Interviewer: The binder covers a patch of helices and loops on a bacterial response regulatory domain-containing protein, where hydrophobic side chains lie beside charged ones.

The target sequence is: MAPSPRKVLFVEDEAALQYSYERFFEGKYTMAYAPNGAEAMRQLSTFQPDVLVLDMRLPDTDGIALLQRIRETQPTLPVVVTTAYVSMEPLMNVLDLGHSRYLVKPYELSELAAAIDAAG

The starting nanobody is: QVQLQESGGGLVQAGGSLRLSCAASGYIEGILVMAWYRQAPGKEREFVAAITTGGSTKYADSVKGRFTISRDNAKNTVYLQMNSLKPEDTAVYYCAALSRFRSELYLYWGQGTQVTVSS

The predicted pose of the binder on its target:
Amino acid sequence: MAPSPRKVLFVEDEAALQYSYERFFEGKYTMAYAPNGAEAMRQLSTFQPDVLVLDMRLPDTDGIALLQRIRETQPTLPVVVTTAYVSMEPLMNVLDLGHSRYLVKPYELSELAAAIDAAG
Amino acid sequence: QVQLQESGGGLVQAGGSLRLSCAASGYIEGILVMAWYRQAPGKEREFVAAITTGGSTKYADSVKGRFTISRDNAKNTVYLQMNSLKPEDTAVYYCAALSRFRSELYLYWGQGTQVTVSS
């Protein structure tokens, strides 16, 4: 019937931030949440997101290691990387894994929405 | 813990060349990227060049074609060959390393080495 909203997987370990995303983006996206890298890998196969929002810091891995692993099977999946480090962006670009956008903390949720909508 | 030691800075005439070195020590197994940044008086630190352990490179537009970054993996040392130097290249040059340790990312900095290009 009506087309489904874009499917967004948020890889973020902070429950308060997950709650904020759920409320701010209600009705805009079909959303799933992964609190760590291992759950993110599982949900890539079960949820099959259209866009990944990936925090650079995770409890079991870092966002670079996770994204490198994701790119082995998902070379074109759009990713929005959230990071606290401005100086790190040029270094991440030399590691560029394709189809990735970077959003530097702190950001407004409207900025995150714009980055998601512009991805892919 | 990663320690970075720069060397090779100095005074050089415009049009001249310098080669900077940065030796990494400590926990080097986690290093993903080594890079050069620079900071001129009154300006923010800016990216110059980076190299991965696999040899991929990236350069700031202002130095492309004049600067070359390279790596000696056996010595855990990166080099910045700076040719056709201009007075605007005058800055303190900093080595940086992006490293992974226990699922965390860290950005380490060297002490800096002065490069002065006289007209």
């Amino acid at each position: 019937m009506a087309p489904s909203p874009r499917k967004v997987l948020f890889v973020e370990d902070e429950a308060a931030l997950q709650y904020s995303y759920e409320r701010f983006f209600e009705g805009k996206y079909t959303m799933a949440y992964a609190p760590n890298g291992a759950e993110a890998m599982r949900q890539l196969s079960t949820f099959q997101p259209d866009v990944l929002v990936l925090d650079m810091r995770l409890p079991d891995t870092d966002g670079i290691a996770l994204l490198q692993r994701i790119r082995e099977t998902q070379p074109t999946l759009p990713v929005v990387v959230t990071t606290a480090y401005v100086s790190m962006e040029p270094l991440m670009n030399v590691l560029d894994l394709g189809h990735s956008r970077y959003l530097v903390k702190p950001y407004e949720l409207s900025e995150l929405a714009a980055a998601i909508d512009a991805a892919g | 813990q990663v320690q970075l030691q720069e060397s090779g800075g100095g005074l050089v005439q415009a049009g001249g060349s310098l080669r900077l070195s940065c030796a990494a020590s400590g926990y080097i197994e986690g290093i993903l990227v080594m890079a050069w940044y620079r900071q001129a008086p009154g300006k923010e630190r800016e990216f110059v060049a980076a190299i991965t352990t696999g040899g991929s490179t990236k350069y700031a537009d202002s130095v492309k074609g004049r600067f070359t970054i390279s790596r000696d993996n056996a010595k855990n040392t990166v080099y910045l060959q700076m040719n056709s130097l201009k007075p605007e290249d005058t800055a303190v040059y900093y080595c940086a390393a992006l490293s992974r340790f226990r699922s965390e990312l860290y950005l380490y900095w060297g002490q800096g080495t002065q490069v002065t290009v006289s007209s």

How do they meet?

Designer: All structures and outcomes here are computed, not measured at the bench. Numbering is sequential along each chain, without an antibody scheme. Binder V33 rests on target L91, V94 and L95, and CDR2 also covers V94. Framework Y37 hydrogen-bonds to the backbone of target S87, and framework F47 meets target P90. In CDR3, L98 contacts target M88 and L91, while R100 and E104 form salt bridges with target D62 and R57, respectively.

Interviewer: What happens in the first round, with A35T and L107N?

Designer: A35 in CDR1 grazes target L91, and L107 in CDR3 grazes target S87 and L91. The variant scores below the start, which remains the running best. It has no reliable pose, so contacts cannot explain the result, though added polarity may suit a leucine neighbour poorly.

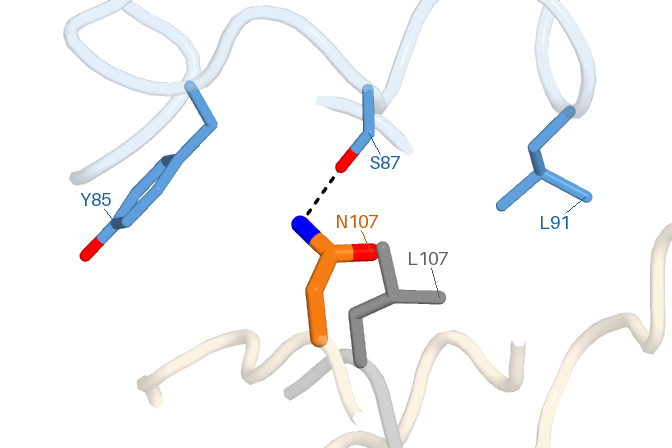
L107N, with the old side chain gray, the new one orange, and target Y85, S87 and L91 blue. These views use one predicted model apiece and draw its polar contacts as dashes; only those that persist from model to model count as bonds in the text.

Interviewer: What about S103R with L107W?

Designer: Both are in CDR3, where S103 lies against target T61 and L107 skims target S87 and L91. The predicted effect is strongly negative. No dependable pose emerges; either larger side chain might be hard to accommodate.

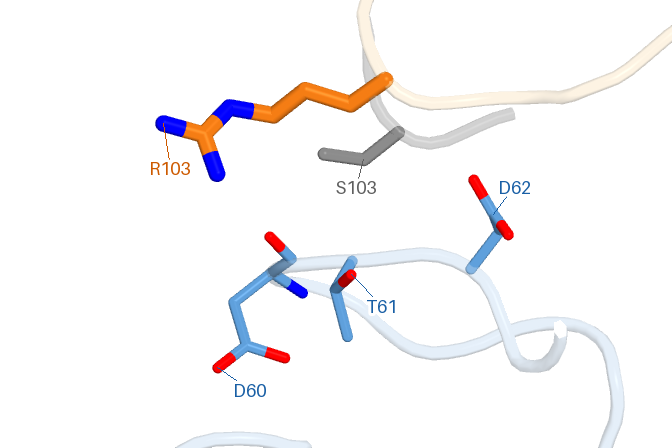
S103R near target D60, T61 and D62, with the variant laid onto the earlier pose.

Interviewer: And A35V alone?

Designer: This replaces the alanine that just reaches target L91, and it is predicted to be deleterious. The binder's placement is uncertain, but valine is nonpolar, which suggests that size or branching is enough to cause trouble here.

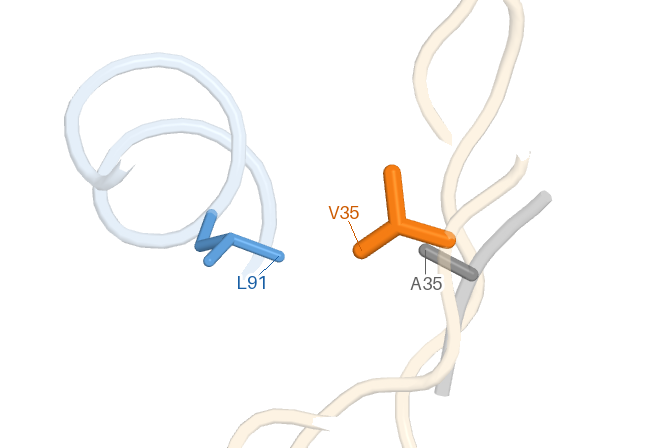
A35V beside target L91.

Interviewer: How do T57G and R100K fare?

Designer: T57 in CDR2 brushes target V94, and R100 pairs with target D62. Together the edits score below the running best, with no trustworthy pose. Lysine keeps the charge but may pair less well, while glycine may loosen CDR2.

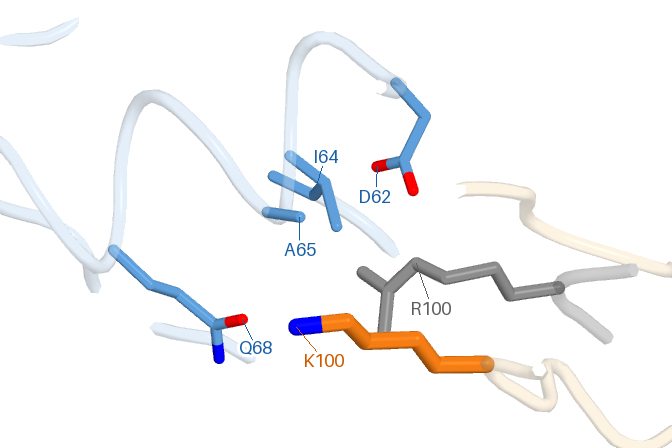
R100K with target D62, I64, A65 and Q68.

Interviewer: What comes of T52S and K58N?

Designer: In CDR2, T52 contacts target V94, and K58 lies along target N93 and V94. The pair is predicted to be beneficial and becomes the running best. S52 still meets V94, and N58 hydrogen-bonds to the backbone of target P90. Binder S56 gains contact with V94 as binder A50 loses it. The short amide may anchor the loop better than a flexible lysine, although neither edit is tested alone.

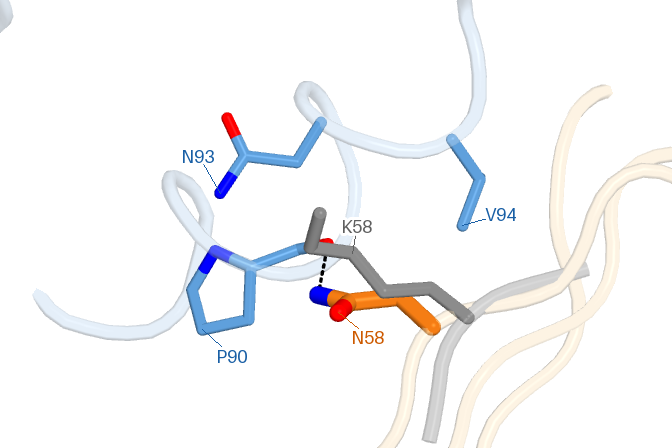
K58N beside target P90, N93 and V94.

Interviewer: On that design, what do A35I and E104Y do?

Designer: A35 lightly touches target L91, and E104 has its salt bridge with target R57. The variant is expected to be a weaker binder. I35 presses on L91 and Y104 on R57, but the charge pairing is gone. Binder S103 gains a backbone hydrogen bond with target D62, while binder N58 loses its bond, and binder Y37 and L105 lose their packing on target L91 and M56, respectively. Crowding or the lost charge could be responsible.

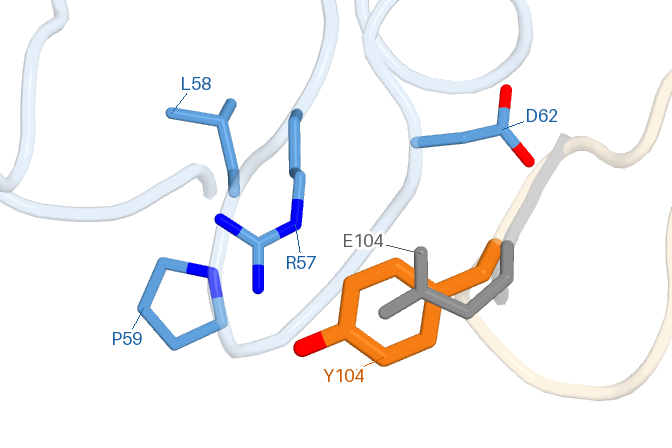
E104Y with target R57, L58, P59 and D62.

Interviewer: Suppose the edits are V33A and S52T?

Designer: V33 in CDR1 nestles among target L91, V94 and L95, and S52 meets V94. This round scores far below the running best and yields no convincing pose. Alanine probably leaves the hydrophobic patch poorly covered, though restoring threonine may contribute.

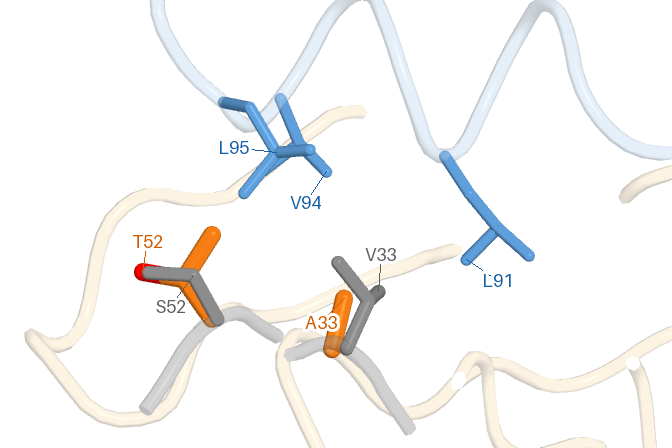
V33A and S52T with target L91, V94 and L95.

Interviewer: What about E104D with L105R?

Designer: E104 pairs with target R57, and L105 sits against target M56, D62 and I64. The predicted effect is positive, so both edits carry forward. D104 keeps the salt bridge, while R105 has no stable target contact. Binder L32, A35 and L98 gain packing on target L95, L91 and I64, respectively, and binder S56 and S103 lose theirs on target V94 and T61. The binder seems to settle differently, perhaps fitting the hydrophobic surface better.

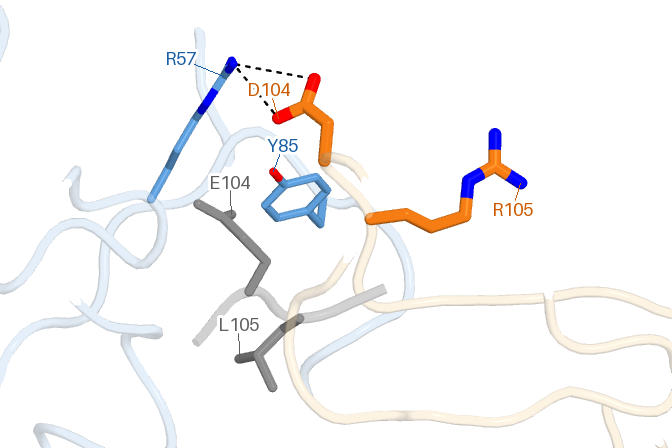
L105R and E104D near target R57 and Y85, with the old binder laid onto the new pose.

Interviewer: How does the round with S52W and A97F go?

Designer: S52 now only grazes target V94, and A97 in CDR3 grazes target L91. The result is expected to be a much weaker binder. Its pose is unresolved, and I suspect there is too little room for one or both rings.

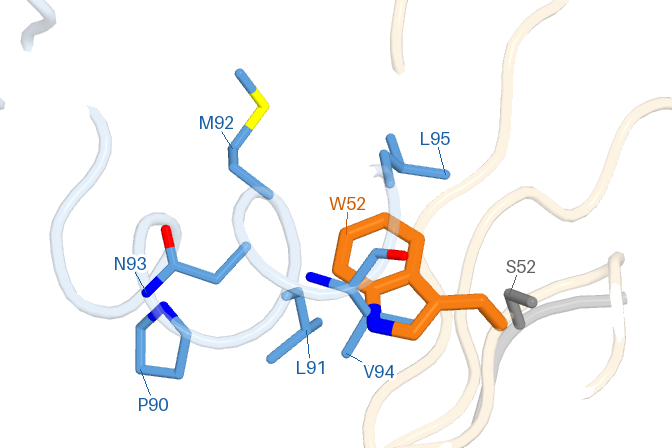
S52W beside target P90 through L95, with the variant laid onto the earlier pose.

Interviewer: And A35G?

Designer: In the running best, A35 rests against target L91. Glycine scores above it and is kept. G35 has no steady contact, and binder F47 also loses its packing on L91, so added contacts do not explain the gain. Since every variant with threonine, valine or isoleucine here falls behind, removing the side chain may let the surfaces settle more comfortably.

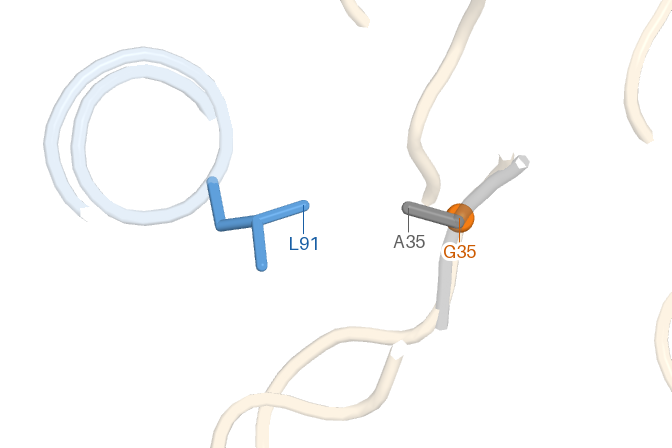
A35G beside target L91.

Interviewer: What follows from F101H and Y106L?

Designer: In CDR3, F101 now lies against target D62. Y106 contacts target M56, D62, I64, Y85 and M88, hydrogen-bonds to the backbones of target M56 and G63, and bonds to Y85 through its own backbone. The predicted effect is negative. L106 keeps the packing and the Y85 bond but has no hydroxyl for the other bonds, and H101 only skims D62. Binder R100 gains contact with target A65, while binder L32 loses target I64. The missing hydroxyl is a plausible cause, alongside the histidine.

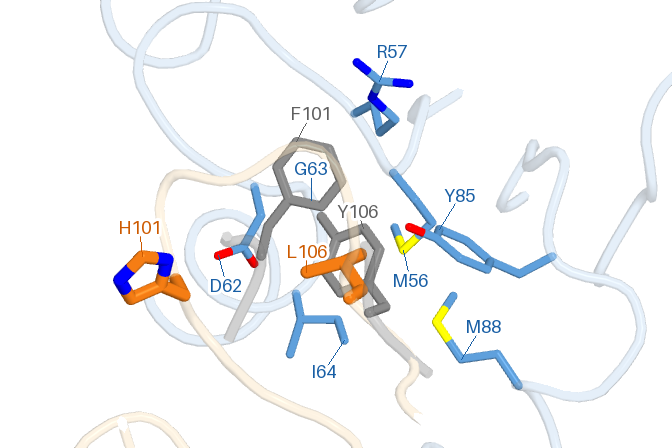
Y106L and F101H with target M56, R57, D62, G63, I64, Y85 and M88.

Interviewer: What do S99V and L107S do?

Designer: S99 in CDR3 just reaches target I64, and L107 now leans on target Y85 and S87. The pair is predicted to be strongly deleterious. V99 makes no lasting contact, S107 only brushes Y85, and binder R100 loses a hydrogen bond to target Q68. Serine may be too small to cover that target loop, or valine may distort CDR3.

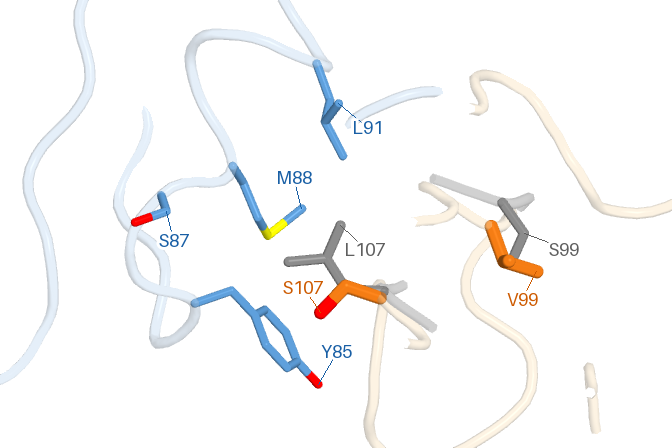
L107S and S99V with target Y85, S87, M88 and L91.

Interviewer: How about A96W?

Designer: A96, at the base of CDR3, has marginal contact with target L91. Tryptophan scores far below the running best. There is no reliable pose to inspect, but so large a ring could disturb the loop's footing.

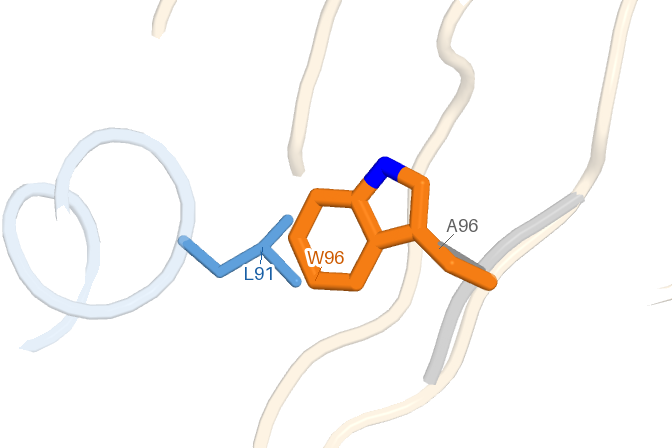
A96W near target L91, with the variant laid onto the earlier pose.

Interviewer: And F101R together with D104E?

Designer: F101 rests on target D62, while D104 pairs with target R57 and bonds through its backbone to target Y85. A much weaker binder is expected. R101 keeps the D62 contact and hydrogen-bonds to the backbones of target L58 and T61, but brings a positive charge close to R57. E104 retains the Y85 bond without the salt bridge. Glutamate forms that bridge in earlier designs, so repulsion from the new arginine may be part of the problem.

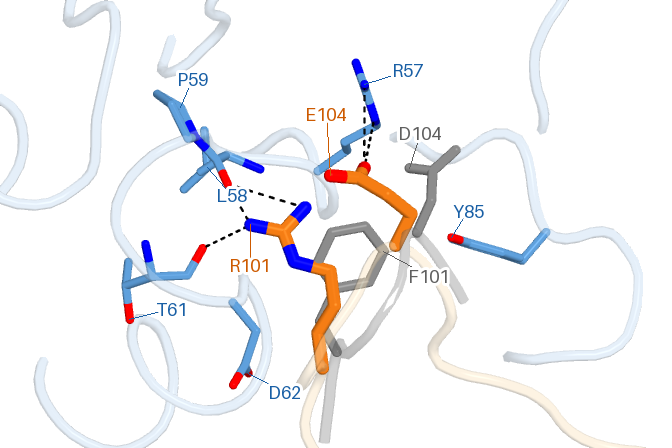
F101R and D104E with target R57, L58, P59, T61, D62 and Y85.

Interviewer: What does S52I do by itself?

Designer: S52 sits at the fringe of target V94 and L95. The predicted effect is large and negative, and the binder cannot be placed with confidence. Despite the hydrophobic neighbours, this position seems to prefer something small, consistent with the threonine and tryptophan variants.

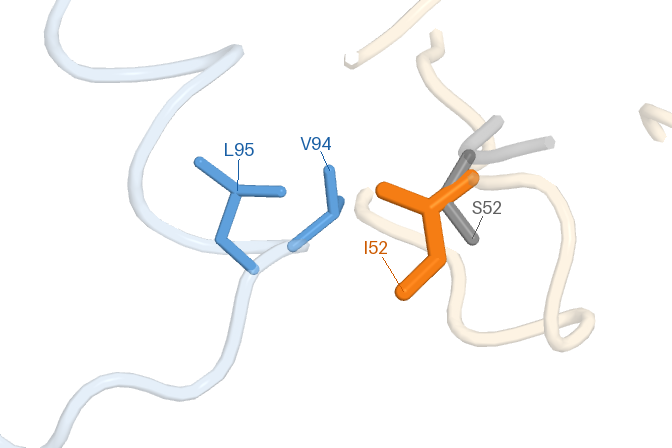
S52I beside target V94 and L95.

Interviewer: Where do N58I and Y106E land?

Designer: N58 bonds to the backbone of target P90, and Y106 has its network around target M56, G63 and Y85. They land far below the running best in the predictions. I58 trades the bond for contact with target V94, and E106 keeps only packing on Y85. Binder F47 and L107 gain target L91, but binder L32, R100 and F101 lose their links to target I64, Q68 and D62, respectively. A carboxylate probably suits this largely hydrophobic site beside D62 poorly, though N58I may share the blame.

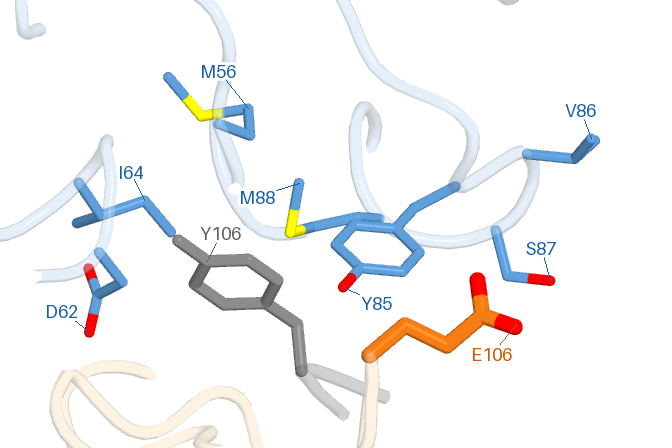
Y106E with target M56, D62, I64 and Y85 through M88.

Interviewer: What about R105K and Y106Q?

Designer: R105 only grazes target Y85, whereas Y106 spans the site between target M56 and M88. This pair is predicted to be highly deleterious. K105 likewise grazes Y85. Q106 keeps contact with target D62 and M88 and its backbone bond to Y85, but loses the rest. That points toward the missing tyrosine, without isolating it.

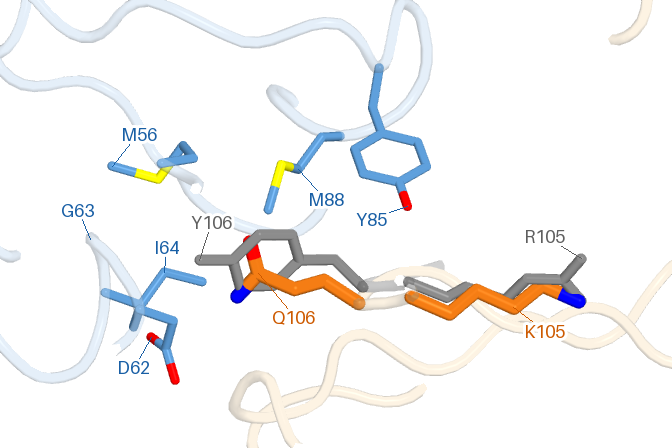
Y106Q and R105K with target M56, D62, G63, I64, Y85 and M88.

Interviewer: How do L32M and Y106S compare?

Designer: L32 in CDR1 lies against target I64 and L95, and Y106 also meets I64 within its wider network. The variant is expected to be a far weaker binder. M32 merely brushes target Q68 and L95, and S106 scarcely reaches target D62. Binder L98 loses target M88 and M92, and binder R100 loses its Q68 bond. Emptying the tyrosine's site may loosen the surrounding interface, with methionine possibly adding to that.

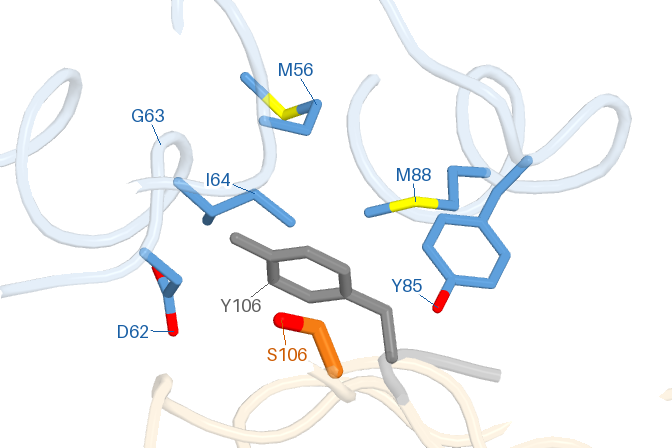
Y106S with target M56, D62, G63, I64, Y85 and M88.

Interviewer: And N58I with L107M?

Designer: N58 holds the backbone of target P90, and L107 covers target Y85 and S87. The round scores far below the running best, with no dependable pose. Isoleucine's side chain cannot make asparagine's hydrogen bond, which could matter in both N58I variants, but each includes another edit.

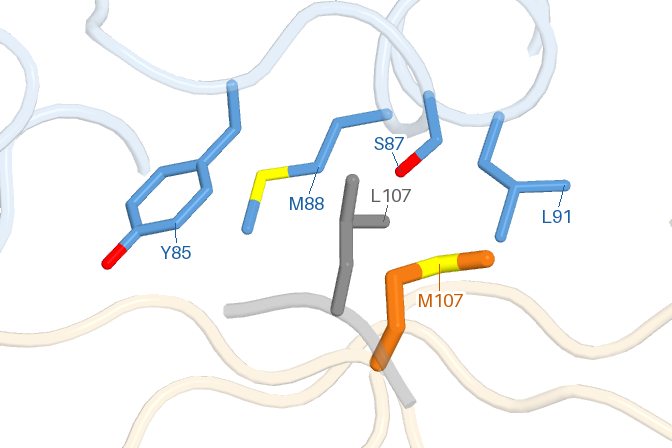
L107M with target Y85, S87, M88 and L91.

Interviewer: Which design is best overall?

Designer: The one carrying A35G, T52S, K58N, E104D and L105R. It scores far above the start, and its interface is predicted with confidence.

Its sequence is: QVQLQESGGGLVQAGGSLRLSCAASGYIEGILVMGWYRQAPGKEREFVAAISTGGSTNYADSVKGRFTISRDNAKNTVYLQMNSLKPEDTAVYYCAALSRFRSDRYLYWGQGTQVTVSS

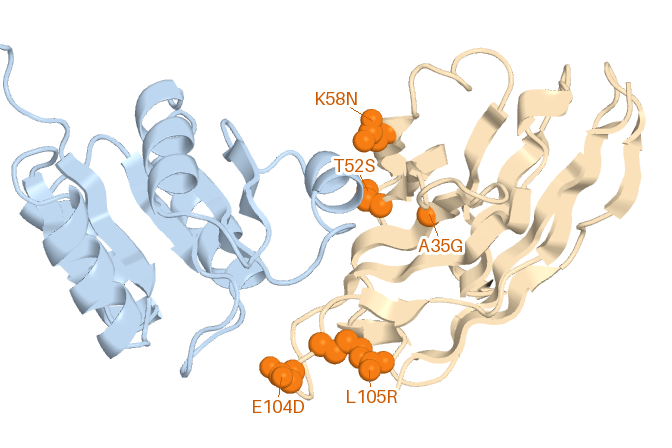
The whole final complex, with the target pale blue, the binder pale orange and the side chains that differ from the start as orange spheres.

Interviewer: What does this target want from a binder?

Designer: The predictions favor a hydrophobic centre, with binder L32, V33 and L98 covering target I64, M88, L91, M92, V94 and L95. They favor tyrosine at binder position 106, whose ring packs broadly while its hydroxyl reaches the target backbone, although every replacement comes with a second edit.

Around that centre, the preferred design pairs binder R100 with target D62 and binder D104 with target R57. Binder Y37 and N58 offer hydrogen bonds to the target backbone, and binder F47, F101, L107 and W109 add packing.

The predictions also favor small residues, glycine at binder position 35 and serine at 52, each supported by a single edit. They disfavor bulk at those positions or at 96, and, less certainly, a positive charge beside target R57 or trimming the side chains that cover the hydrophobic patch.